# Fitting an antibody to an acidic helical surface

How does an antibody grip a surface where small hydrophobic side chains lie among charged ones? This site on a DUF1311 domain-containing protein is built from helices that display alanine, valine and isoleucine amid many acidic residues. Covering the nonpolar groups releases ordered water, but burying a carboxylate is costly unless it finds a polar partner.

Our binder is an antibody Fv. Every structure and binding outcome here is computed, and none comes from measurement.

Target sequence: MKKNLLTVLLLLLSVGITQAQTREKAQTQDAETKEAINAFKTVDAELNAVFSKILTQYKSDTEFIKNVKEAQELWLKFRAAEVKAKFPDRTPGTYASGHTICVNDYLTELTVSRIVTLKIWLNGTYEGDICSGSVKIN

Starting Fv: VH: EVQLVESGGGLVQPGGSLRLSCAASGYTFGSRWMHWVRQAPGKGLEWIGEIDRSDGSTNYADSVKGRFTISADTSKNTAYLQMNSLRAEDTAVYYCARRDRIDPLGYWGQGTLVTVSS VL: DIQMTQSPSSLSASVGDRVTITCRASQSVNIKLHWYQQKPGKAPKLLIKYIVILQSGVPSRFSGSRSGTDFTLTISSLQPEDFATYYCQQSYSTPWTFGQGTKVEIK

Numbering runs sequentially along each chain, without an antibody numbering scheme. Initially, light-chain Ile31, Tyr50, Val52 and Ile53 cover the region around target Val112 and Val116, while heavy-chain Arg101 forms salt bridges with target Glu32 and Asp105. Each candidate carries script-chosen swaps and is compared with its parent, the best design so far.

## 1. Heavy-chain Tyr27Phe/Ile102Phe, light-chain Tyr50Asp

What happens when two phenylalanines and an aspartate enter the interface? The calculation strongly disfavors this candidate. In the parent, heavy-chain Tyr27 rests on target Ala31, heavy-chain Ile102 on target Thr108 and Glu109, and light-chain Tyr50 on target Val112. The candidate cannot be placed reliably, so its contacts are unknown. A carboxylate facing valine is a plausible liability, though either phenylalanine could contribute.

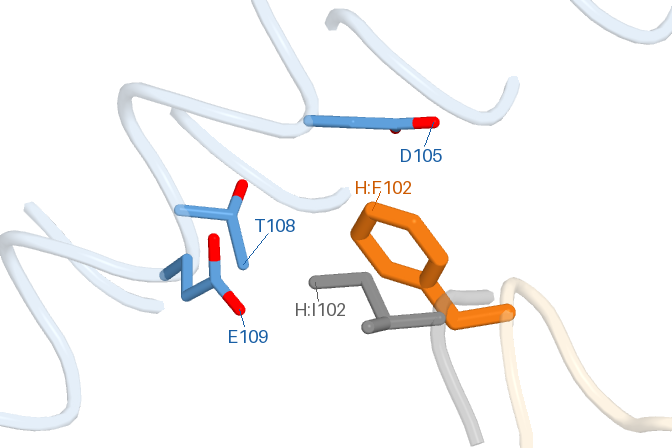
Heavy-chain Ile102Phe, with the old side chain gray, the new one orange, and target Asp105, Thr108 and Glu109 blue. In every panel, a dashed line is a polar contact in that particular model; the description keeps to bonds found in a majority of the models.

## 2. Light-chain Ile31Leu/Ile53Leu

Can leucine stand in for its isomer? Predicted binding is weaker. Light-chain Leu31 still meets target Val112, Ser113 and Val116, but light-chain Leu53 gives up target Ile115, keeping only Val112. Farther away, heavy-chain Arg101 loses its bridge to target Glu32, and heavy-chain Ile102 loses its packing. The position of a branch may therefore influence how both chains sit.

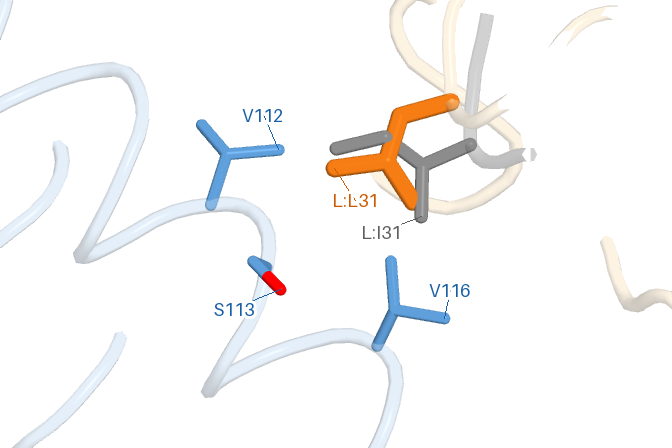
Light-chain Ile31Leu beside target Val112, Ser113 and Val116.

## 3. Heavy-chain Phe29Leu/Gly30Arg, light-chain Tyr50Arg

Does an acidic target welcome more arginine? This candidate is predicted to bind far more weakly. The swaps remove the heavy-chain Phe29 ring from target Glu35 and the light-chain Tyr50 ring from target Val112, and enlarge a glycine that grazes target Glu32. No dependable arrangement emerges, but added positive charge apparently fails to offset the changes in shape.

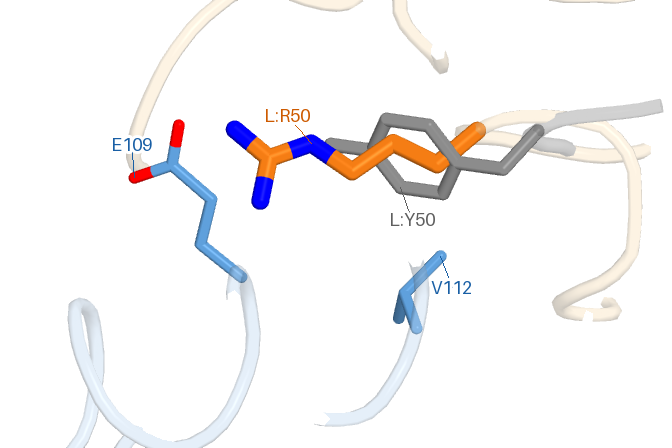
Light-chain Tyr50Arg with target Glu109 and Val112.

## 4. Heavy-chain Ile102Gly, light-chain Ile51Leu/Ile53Met

Suppose three isoleucines go at once? The result is heavily disfavored by the calculation. Glycine deletes the CDR-H3 side chain lying against target Thr108 and Glu109. In the parent's CDR-L2, Ile51 only brushes target Val116, while Ile53 covers target Val112 and Ile115. Lost packing and added flexibility are reasonable suspects, although there is no trustworthy complex to inspect.

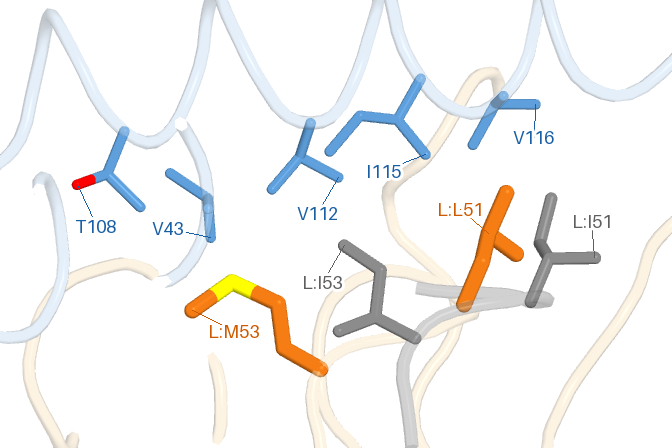
Light-chain Ile51Leu/Ile53Met near target Val43, Val112, Ile115 and Val116.

## 5. Heavy-chain Ser31Asn, light-chain Tyr50Trp

What of an amide in CDR-H1 and a larger ring in CDR-L2? This candidate is predicted to bind more tightly and becomes the parent. Where tyrosine reaches only target Val112, light-chain Trp50 spans target Ala39, Val43, Thr108 and Val112. Its broad indole suits these small side chains and links two helical stretches.

Heavy-chain Ser31 scarcely meets target Glu32, and Asn31 has no stable partner, so tryptophan is the likelier cause, though the swaps are not separated. The Fv also shifts. Heavy-chain Arg32 takes over the bridge to target Glu32 from heavy-chain Arg101, and heavy-chain Asp100 comes close to the like charge of target Glu35.

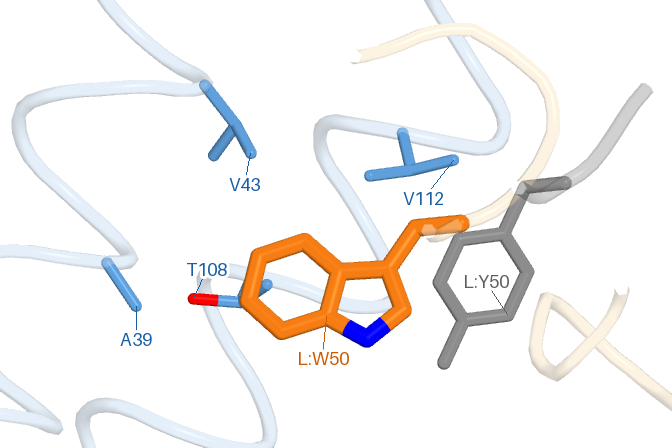
Light-chain Tyr50Trp with target Ala39, Val43, Thr108 and Val112.

## 6. Light-chain Ile31Leu/Val52Asp

Could aspartate make use of the nearby target Lys119, with leucine arriving in CDR-L1? Much weaker binding is predicted. In the parent, light-chain Val52 lies against target Ile115 and Lys119, and light-chain Ile31 against target Glu109 and Val112. The candidate finds no convincing placement. Perhaps stripping water from aspartate beside an isoleucine costs more than lysine can repay, but the leucine may also matter.

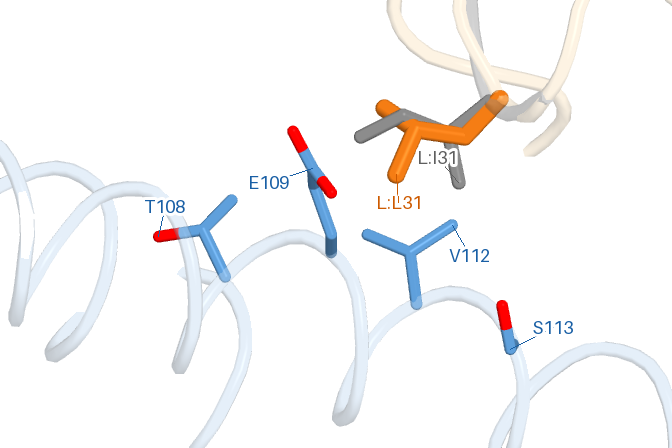
Light-chain Ile31Leu, overlaid on the parent's pose, with target Thr108, Glu109, Val112 and Ser113.

## 7. Heavy-chain Arg101Tyr/Ile102Phe

How does an aromatic pair fare in CDR-H3? Predicted binding is essentially unchanged, and the parent stays. Heavy-chain position 101 trades its salt bridge with target Asp105 for packing against target Glu35 and Ala39. Position 102 goes from skimming target Asp105 to resting on target Ala36, and heavy-chain Asp100 leaves target Glu35. New packing and reduced repulsion may balance the lost bridge.

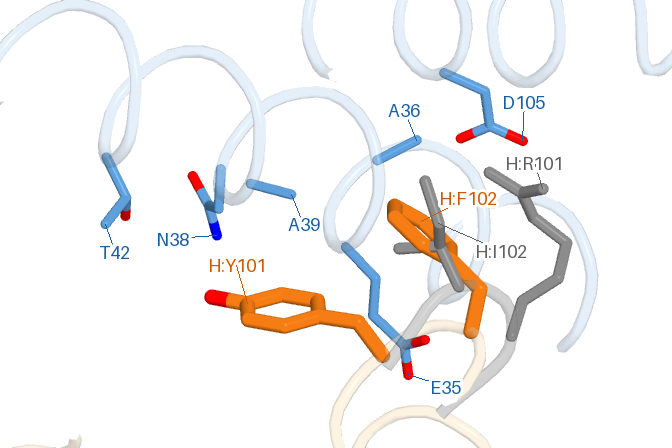
Heavy-chain Arg101Tyr/Ile102Phe, with the parent overlaid on the new pose, near target Glu35, Ala36, Ala39 and Asp105.

## 8. Heavy-chain Arg53Leu, light-chain Trp50Tyr/Gln55Glu

What if tyrosine returns alongside two changes in charge? The calculation disfavors this by a wide margin. Light-chain Tyr50 keeps target Val112 but abandons Ala39, Val43 and Thr108. The Fv moves, breaking the bridge from heavy-chain Arg32 to target Glu32. Neither of the other swapped positions holds the target steadily, before or after. That points toward the smaller ring, although a more negative binder could also be repelled at a distance.

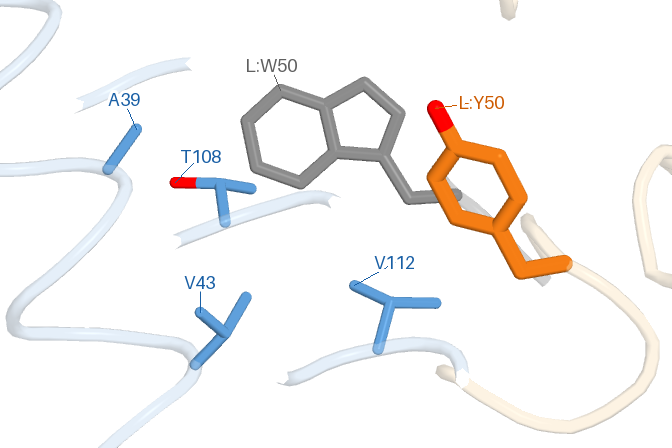
Light-chain Trp50Tyr with target Ala39, Val43, Thr108 and Val112.

## 9. Light-chain Trp50Tyr/Val52Ala

And if that tyrosine comes with a nearby alanine? Modelled binding is far weaker. The ring's reach again shrinks to target Val112. Light-chain Ala52 makes a backbone hydrogen bond to target Lys119 but lacks valine's packing against target Ile115 and Lys119. As the pose changes, light-chain Ile53 also leaves target Val43. The hydrogen bond seems a poor return for so much nonpolar contact.

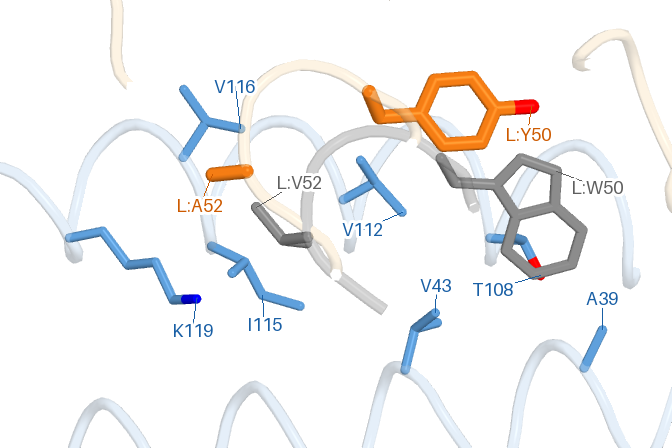
Light-chain Trp50Tyr/Val52Ala near target Val43, Val112, Ile115 and Lys119.

## 10. Heavy-chain Arg101Lys/Ile102Ser, light-chain Ile31Arg

Would more polar loops suit target Asp105 and Glu109? This combination is sharply disfavored by the calculation. Lysine keeps the charge that pairs with target Asp105 but loses arginine's forked geometry, and serine replaces a marginal contact. Light-chain Arg31 puts a long, charged group where isoleucine meets target Glu109 and Val112. The new complex is too uncertain to show which change matters.

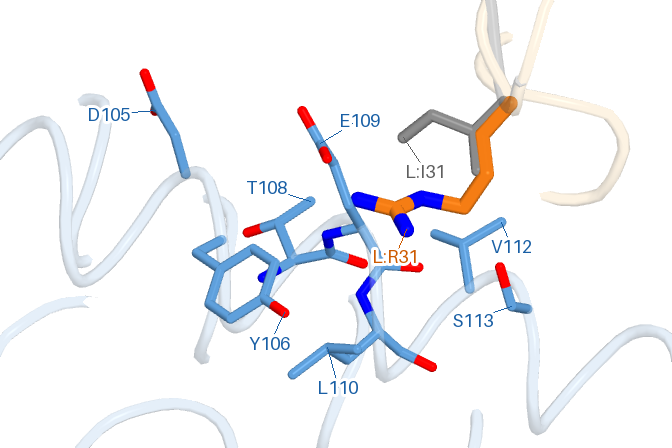
Light-chain Ile31Arg, overlaid on the parent's pose, near target Asp105, Glu109, Val112 and Ser113.

## 11. Light-chain Ile31Val/Val52Ala

With tryptophan in place, can its neighbors be trimmed? The candidate is predicted to bind much more weakly. Light-chain position 31 keeps target Val112 but exchanges Glu109 for Ser113, and light-chain Ala52 again trades packing for a backbone hydrogen bond. In the shifted pose, light-chain Lys32 gains a bridge to target Glu109, but heavy-chain Arg32 loses its own, and light-chain Trp50 leaves target Ala39. These neighbors may help seat the indole.

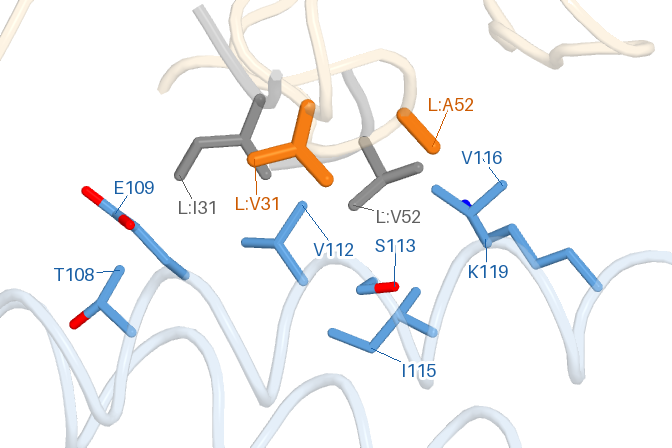
Light-chain Ile31Val/Val52Ala near target Glu109, Val112, Ile115 and Lys119.

## 12. Heavy-chain Gly30Thr/Asn31Ala/Asp100Glu

What comes of two small CDR-H1 swaps and a longer acid in CDR-H3? The calculation favors them, and all three are carried forward. Heavy-chain Glu100 has no steady target contact, ending aspartate's close approach to target Glu35, which now forms a salt bridge with heavy-chain Arg98. Heavy-chain Arg101 gains target Ala36 and Ala39, while light-chain Trp50 releases the latter.

Heavy-chain Thr30 only grazes target Glu24 and Thr28, much as glycine grazes target Ala31, Glu32 and Glu35, and heavy-chain position 31 remains unengaged. Replacing repulsion with attraction is a plausible explanation, but no single swap can be credited.

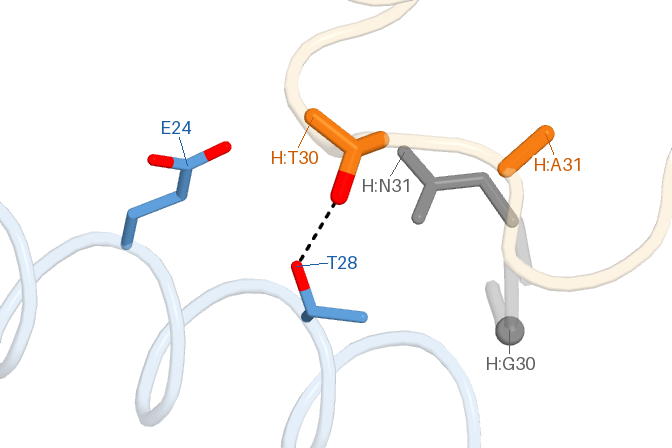
Heavy-chain Gly30Thr/Asn31Ala, with the parent overlaid on the new pose, near target Glu24 and Thr28.

## 13. Heavy-chain Thr30Gly, light-chain Ile31Val/Trp50Tyr

How does this parent respond to smaller side chains? Predicted binding falls steeply. Light-chain Tyr50 lacks the indole's reach to target Val43 and Thr108, and light-chain Val31 trades target Glu109 for Val116. Heavy-chain position 30 remains peripheral. Light-chain Val52 also loses target Ile115, and light-chain Ile53 loses target Val43 and Glu46, suggesting that CDR-L2 packs as a unit.

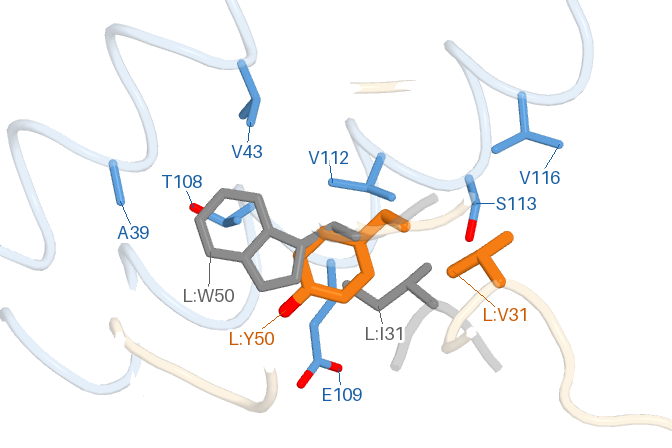
Light-chain Ile31Val/Trp50Tyr near target Val43, Thr108, Glu109, Val112 and Val116.

## 14. Heavy-chain Arg32Tyr, light-chain Ile31His

What do polar rings offer in each chain's first loop? The candidate is predicted to bind more weakly. Heavy-chain Arg32 by now only skims target Glu32, whereas tyrosine lies against target Glu35 and hydrogen-bonds to it. Light-chain His31 adds target Thr108 to isoleucine's contacts. Yet the Fv shifts, parting heavy-chain Arg98 from target Glu35 and heavy-chain Arg101 from target Ala36 and Ala39. Those losses apparently outweigh the local gains.

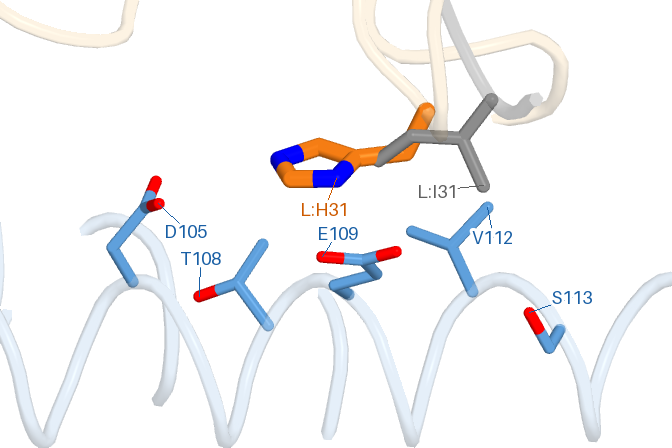
Light-chain Ile31His near target Thr108, Glu109 and Val112.

## What does this target want?

The best design is candidate 12, carrying heavy-chain Gly30Thr/Ser31Ala/Asp100Glu and light-chain Tyr50Trp relative to the start. It is predicted to bind far more tightly than the starting Fv, with moderate confidence in the modelled interface.

Final Fv: VH: EVQLVESGGGLVQPGGSLRLSCAASGYTFTARWMHWVRQAPGKGLEWIGEIDRSDGSTNYADSVKGRFTISADTSKNTAYLQMNSLRAEDTAVYYCARRERIDPLGYWGQGTLVTVSS VL: DIQMTQSPSSLSASVGDRVTITCRASQSVNIKLHWYQQKPGKAPKLLIKWIVILQSGVPSRFSGSRSGTDFTLTISSLQPEDFATYYCQQSYSTPWTFGQGTKVEIK

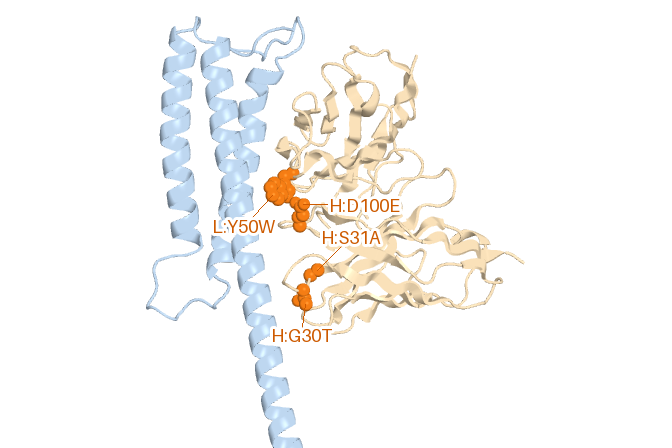
The final complex, with the target pale blue, the binder pale orange, and side chains that differ from the start as orange spheres.

The predictions favor a hydrophobic light-chain surface, with a broad tryptophan at position 50 over target Val43, Thr108 and Val112. Around it they favor branched aliphatic light-chain residues: Ile31 against target Glu109 and Val112, Ile51 against target Val116, Val52 against target Ile115, Val116 and Lys119, and Ile53 against target Val43 and Glu46.

From the heavy chain they favor well-placed positive charge, with Arg98 pairing with target Glu35 and Arg101 with target Asp105. Heavy-chain Phe29 adds packing on target Ala31, and heavy-chain Ile102 on target Asp105 and Thr108. Heavy-chain positions 101 and 102 allow some latitude, since an aromatic pair there roughly matches an earlier parent.

The calculations argue against shrinking, reshaping or charging the light-chain cluster, and suggest keeping binder acids away from target Glu35. Because every candidate combines swaps, these preferences for individual positions remain inferences.